Scientist: The target is a DUF1488 domain-containing protein from Hyphomicrobiales, and the binder is an antibody Fv.

Target sequence: MSLNFPNQSRSYNASHDCVCFWGHESQFEVAFQIGSDALKRLNSTVPDDEEALLRVFDGNRVQIQKVAARAHAQKPDGFHRLSATDFG

Starting design: VH: EVQLVQSGAEVKKPGSSVKVSCKASGGNVRDFAVSWVRQAPGQGLEWMGGIFLAKDFINYAQKFQGRVTITADESTSTAYMELSSLRSEDTAVYYCARAPARELFMFDSWGQGTLVTVSS VL: NFMLTQPHSVSESPGKTVTISCTRSSGSITDQYTYWYQQRPGSAPTTVIYRNDQRPSGVPDRFSGSIDSSSNSASLTISGLKTEDEADYYCQSFDVSTLQHVFGGGTKLTVL

Where does the antibody sit?

Colleague: Across target strands carrying W22, E29, A31 and F79, plus nearby loops and the helical H16. HC and LC mark the antibody's heavy and light chains, each numbered sequentially; unprefixed residues are the target's. Every structure and effect on binding here is computed, not measured.

Scientist: Does the mutant with HC F57→T and LC T98→K show enhanced affinity over the start?

Colleague: No, predicted affinity is greatly diminished. HC F57 in CDR-H2 rests against H16 and F79, while LC T98 in CDR-L3 grazes N13. Losing the ring may remove important packing, but the mutant cannot be placed reliably, and neither substitution can be blamed alone.

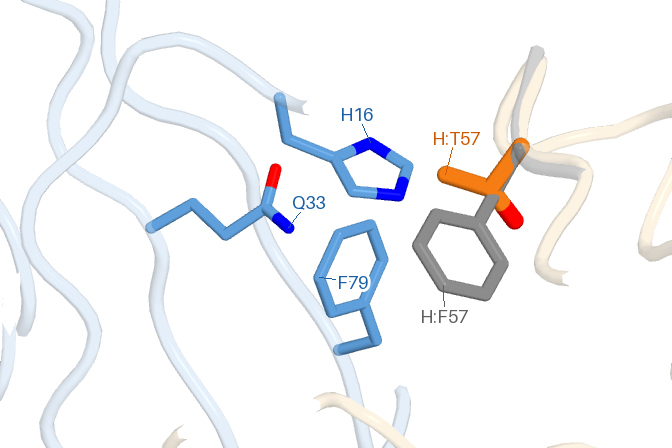
HC F57→T overlaid on the earlier pose near H16, Q33 and F79, with the old side chain gray, the new one orange and target residues blue. Each close-up shows one of several predicted models, with close polar atoms joined by dashes; the text follows the consensus of the predictions, so the two can differ.

Scientist: Would ordering LC R51→K give me a better binder?

Colleague: No, a much worse one is predicted. This CDR-L2 arginine lies against Q27, and lysine yields no trustworthy pose. Both are positive, so arginine's reach or flat guanidinium group probably matters.

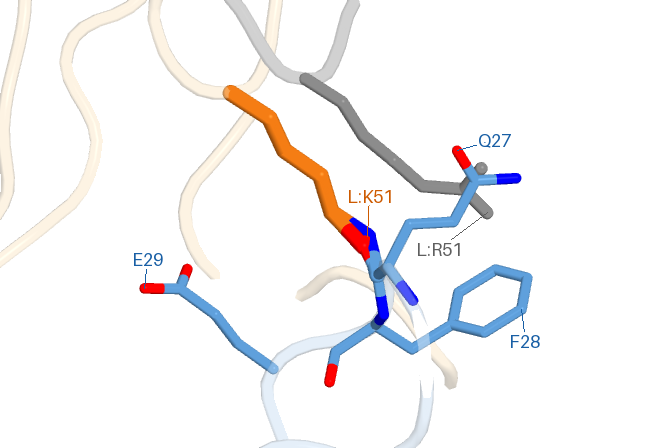
LC R51→K beside target Q27, F28 and E29.

Scientist: Does LC Y33→F make this a weaker binder?

Colleague: Yes, far weaker in the prediction. This CDR-L1 tyrosine contacts Q27 and E29, hydrogen bonding to the backbone of Q27 and, through its own backbone, to E29. Phenylalanine lacks the hydroxyl and leaves the pose uncertain, suggesting that a wholly nonpolar ring suits these polar neighbours poorly.

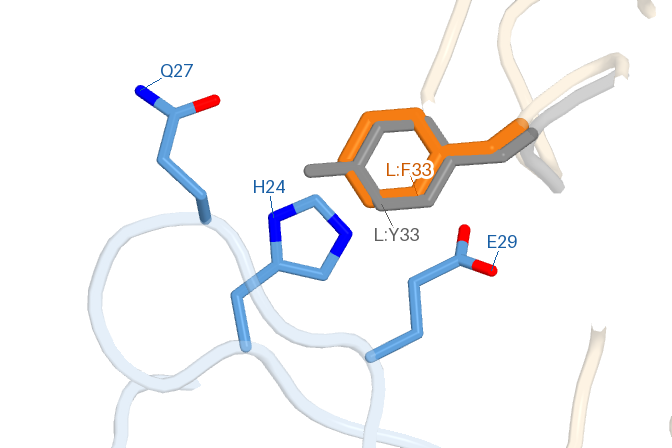
LC Y33→F with target H24, Q27 and E29.

Scientist: True or false: HC R102→Q strengthens binding.

Colleague: False; modelled binding gets much weaker. This CDR-H3 arginine forms a salt bridge with E25, leans on P76 and hydrogen bonds to its backbone. Shorter, neutral glutamine cannot form that bridge, which may be part of why no dependable pose emerges.

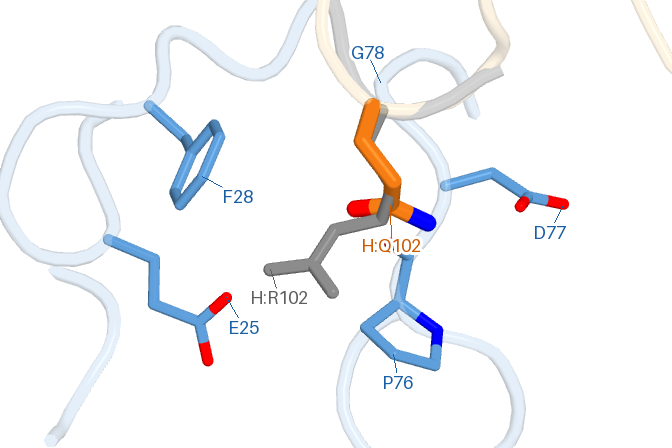
HC R102→Q overlaid on the earlier pose near target E25, F28 and P76.

Scientist: Does the LC Y33→H mutant hold the target more tightly?

Colleague: Seemingly not; its predicted grip stays similar, so tyrosine stays. Histidine keeps the packing and backbone hydrogen bond with E29 but gives up Q27. The bond to Q27 is therefore dispensable here, and ring polarity may be what separates tyrosine and histidine from phenylalanine.

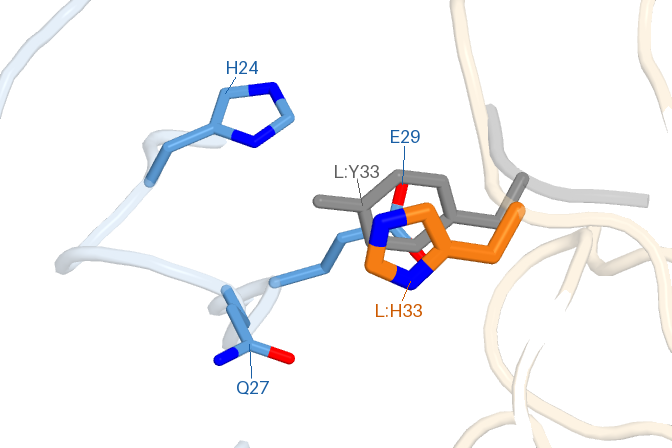
LC Y33→H with target H24, Q27 and E29.

Scientist: True or false: the HC R102→K mutant binds less tightly than the working design.

Colleague: True, it is expected to bind far less tightly, with no clear placement. Charge alone seems insufficient: arginine's broad tip can probably serve both E25 and the P76 backbone in a way lysine's single amine cannot.

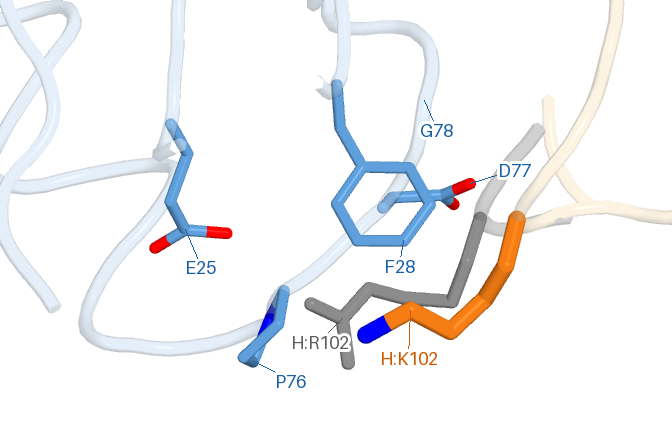
HC R102→K near target E25, F28 and P76.

Scientist: Does HC F105→H enhance affinity?

Colleague: No, computed affinity falls sharply. This CDR-H3 phenylalanine covers E29 and A31, whereas histidine gives no reliable complex. The methyl of A31 and the carbon stem of E29 plausibly prefer a larger, nonpolar ring.

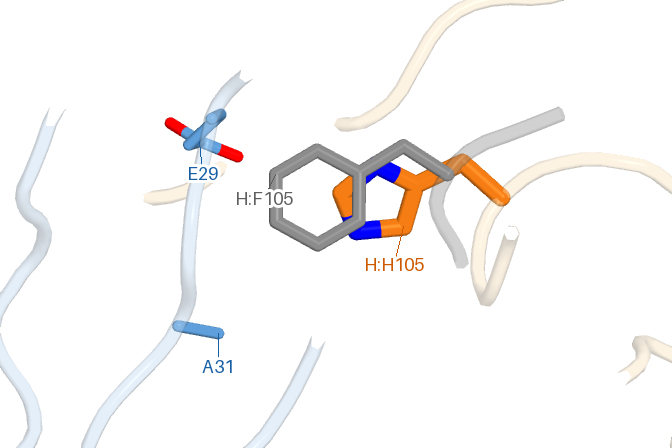
HC F105→H beside target E29 and A31.

Scientist: Would HC A99→S give me a better binder than I have now?

Colleague: Yes, a better binder is predicted, and it becomes the working design. Neither residue at this CDR-H3 position makes a lasting target contact, although LC V96 gains packing against F21. The hydroxyl might influence how the loops settle, but the contacts give no direct explanation.

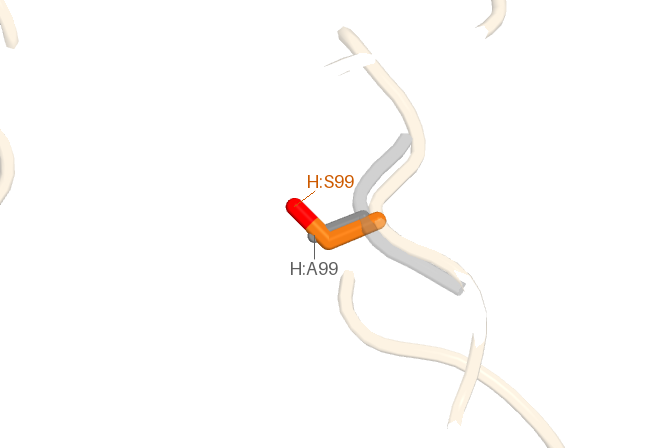
HC A99→S, with no target residue close enough to draw.

Scientist: Might you tell me whether LC T98→I weakens binding?

Colleague: Yes, predicted binding is weaker. Isoleucine brushes N13 just as threonine does, but neighbouring LC S97 loses its backbone hydrogen bond to N13. A bulkier, nonpolar side chain may nudge the loop out of position.

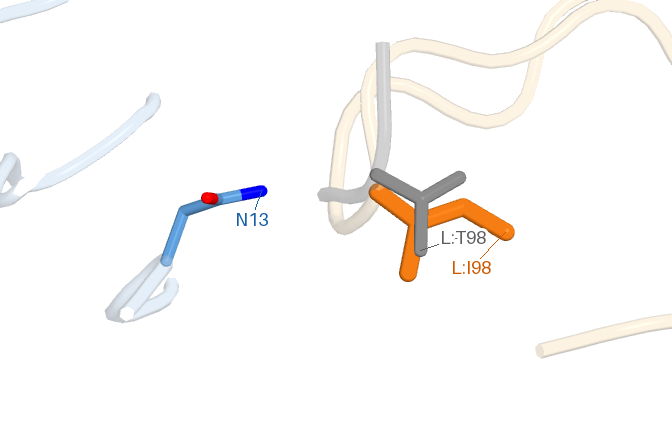
LC T98→I near target N13.

Scientist: True or false: LC L99→F strengthens binding.

Colleague: True, modelled binding improves greatly, and the substitution is carried forward. Leucine at this CDR-L3 position touches C20 and Q33. Phenylalanine keeps both and also reaches A31 and F79, while LC Y35 gains a hydrogen bond to E29. The larger ring seems to fill a hydrophobic patch that leucine only partly covers.

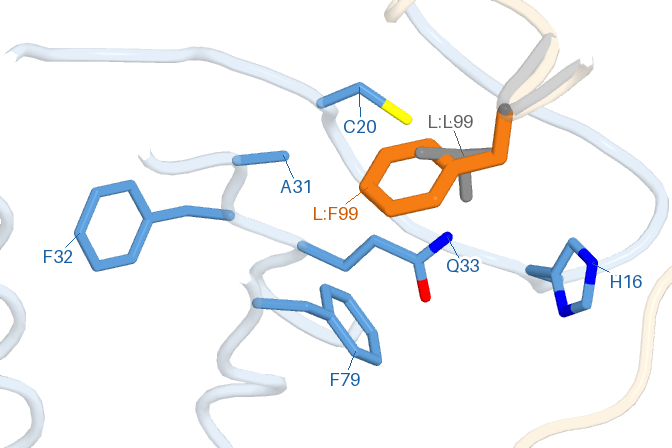
LC L99→F among target C20, A31, Q33 and F79.

Scientist: Does the LC V96→L mutant hold on more tightly?

Colleague: Seemingly not; its computed grip loosens a great deal. Both side chains meet C20, F21 and W22 from CDR-L3, but LC D31 loses its contact with W22, and LC Y35 its bond to E29. The extra carbon may crowd a snug spot and displace other parts of the light chain.

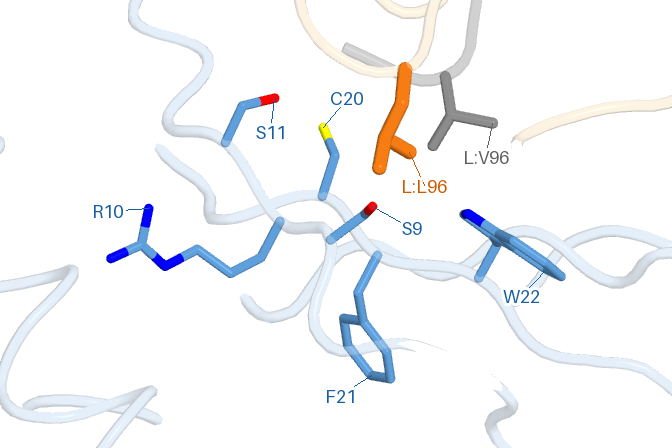
LC V96→L beside target C20, F21 and W22.

Scientist: True or false: the HC F52→I mutant binds less tightly than the working design.

Colleague: False; predicted binding is roughly equal, and the substitution is not kept. This CDR-H2 phenylalanine has no persistent target contact, while isoleucine just reaches F79. HC F57 picks up Q33, but HC K55 loses a hydrogen bond to H80, so the changes may cancel.

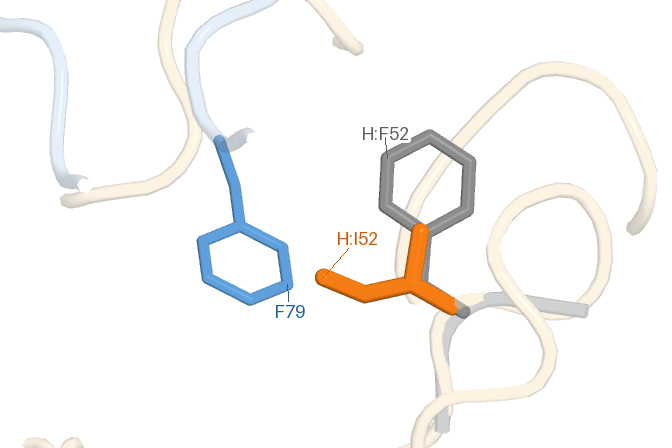
HC F52→I near target F79.

Scientist: Does pairing HC F52→I with LC T34→V enhance affinity?

Colleague: No, expected affinity is comparable, so the working design stands. HC I52 now packs against F79, while LC position 34, in CDR-L1, stays off the target with either residue. HC F57 gains Q33, and LC Q32 gains W22. Against that, the hydrogen bonds from HC K55 to H80 and LC Y35 to E29 disappear, as does the contact of LC F99 with C20. It looks like another even trade.

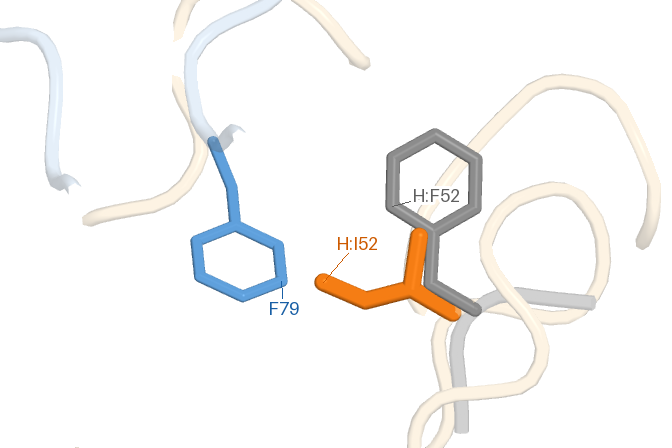
HC F52→I in the double mutant, near target F79.

Scientist: Would ordering LC P56→A get me a better binder?

Colleague: No, an equivalent one is predicted, and proline stays. Neither residue engages the target from this part of CDR-L2, which probably explains the indifference.

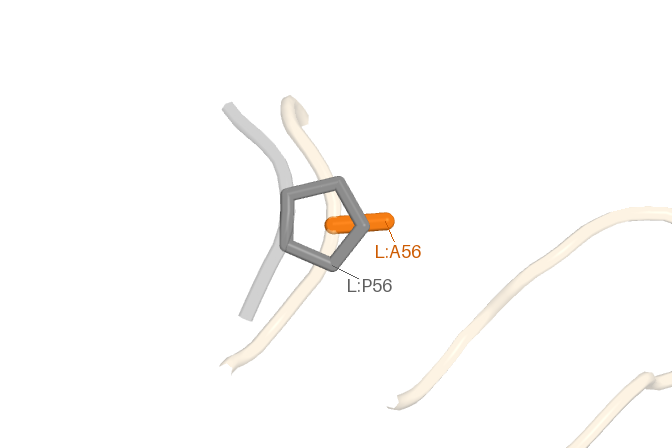
LC P56→A, with no target residue close enough to draw.

Scientist: I wonder whether HC F107→L together with LC T34→V makes a weaker binder.

Colleague: Not weaker; predicted to be stronger, in fact, and both join the working design. Neither the CDR-H3 position nor the CDR-L1 position contacts the target steadily, before or after. LC Q32 gains W22, while LC Y35 loses its bond to E29 and LC V96 loses F21. That exchange does not clearly explain the gain. Repacking behind the loops is possible, but neither substitution earns the credit alone.

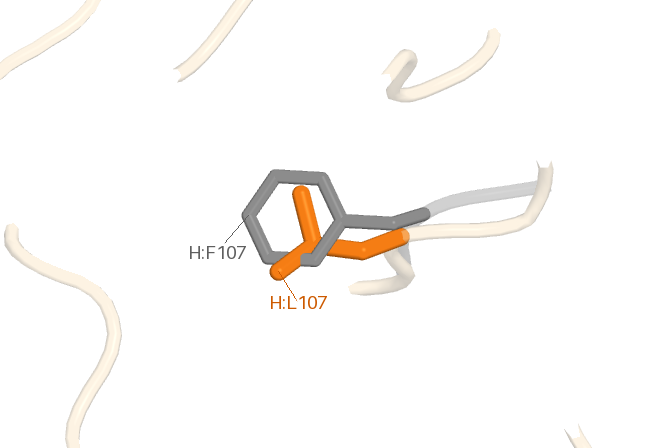
HC F107→L, with no target residue close enough to draw.

Scientist: True or false: HC F105→K strengthens binding.

Colleague: False; computed binding gets far weaker, with no convincing pose. Lysine could in principle pair with E29, but it removes the ring lying across E29 and A31. As with histidine, a polar replacement seems a poor match for that surface.

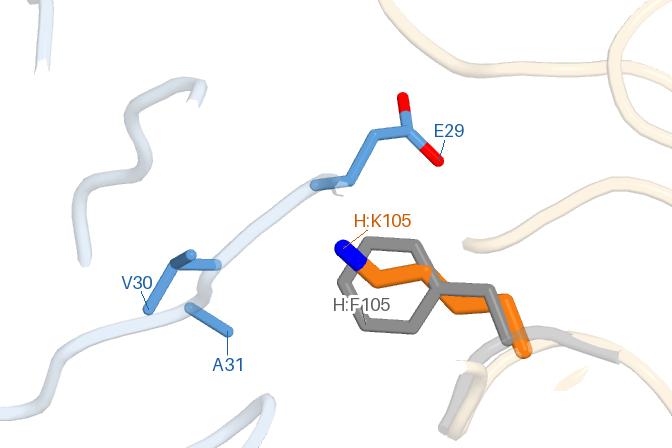
HC F105→K overlaid on the earlier pose near target E29, V30 and A31.

Scientist: Does the LC T98→S mutant grip the target more tightly?

Colleague: Seemingly not; its modelled grip stays similar, and threonine is retained. Either residue only skims N13, and added packing between HC R102 and P76 brings no evident benefit. Unlike isoleucine, serine is small and polar, which may preserve the loop's shape.

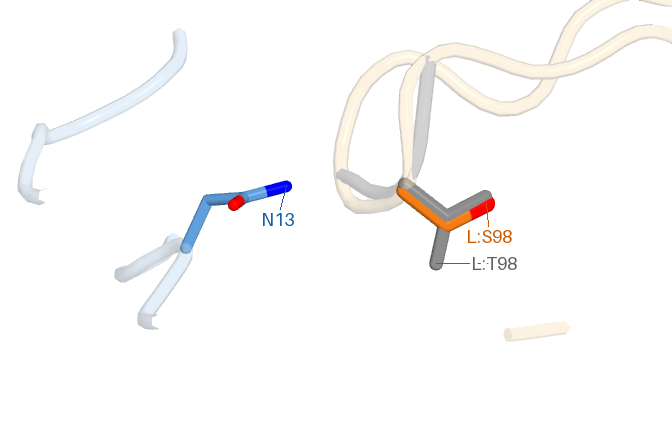
LC T98→S near target N13.

Scientist: Which design comes out best overall?

Colleague: The one carrying HC A99→S, HC F107→L, LC T34→V and LC L99→F. It is predicted to bind far better than the start, with a confidently modelled interface.

Its sequence: VH: EVQLVQSGAEVKKPGSSVKVSCKASGGNVRDFAVSWVRQAPGQGLEWMGGIFLAKDFINYAQKFQGRVTITADESTSTAYMELSSLRSEDTAVYYCARSPARELFMLDSWGQGTLVTVSS VL: NFMLTQPHSVSESPGKTVTISCTRSSGSITDQYVYWYQQRPGSAPTTVIYRNDQRPSGVPDRFSGSIDSSSNSASLTISGLKTEDEADYYCQSFDVSTFQHVFGGGTKLTVL

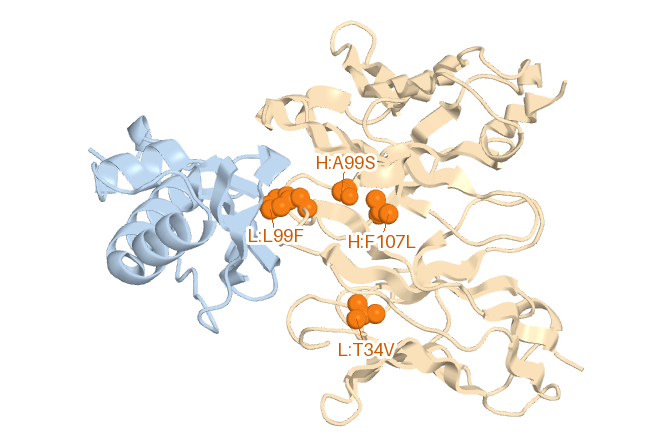
The whole final complex, with the target pale blue, the binder pale orange and side chains that differ from the start as orange spheres.

Scientist: What does this target want from a binder?

Colleague: The predictions favor nonpolar rings on its strands: HC F105 over E29 and A31, and LC F99 against A31, Q33 and F79. HC F57 and HC L104 also surround F79, while HC K55 forms a salt bridge with D77, though no mutant isolates their contributions. Arginine is preferred at HC R102, spanning E25 and the P76 backbone, and at LC R51, against Q27. LC Y33 suits a polar ring, LC V96 a compact side chain beside W22, and LC T98 a small hydroxyl-bearing one. Residues that make no target contact can matter too.

The predictions argue against swapping either arginine for lysine, neutralizing HC R102, making HC F105 polar, making the LC Y33 ring nonpolar, or adding bulk at LC V96 or LC T98.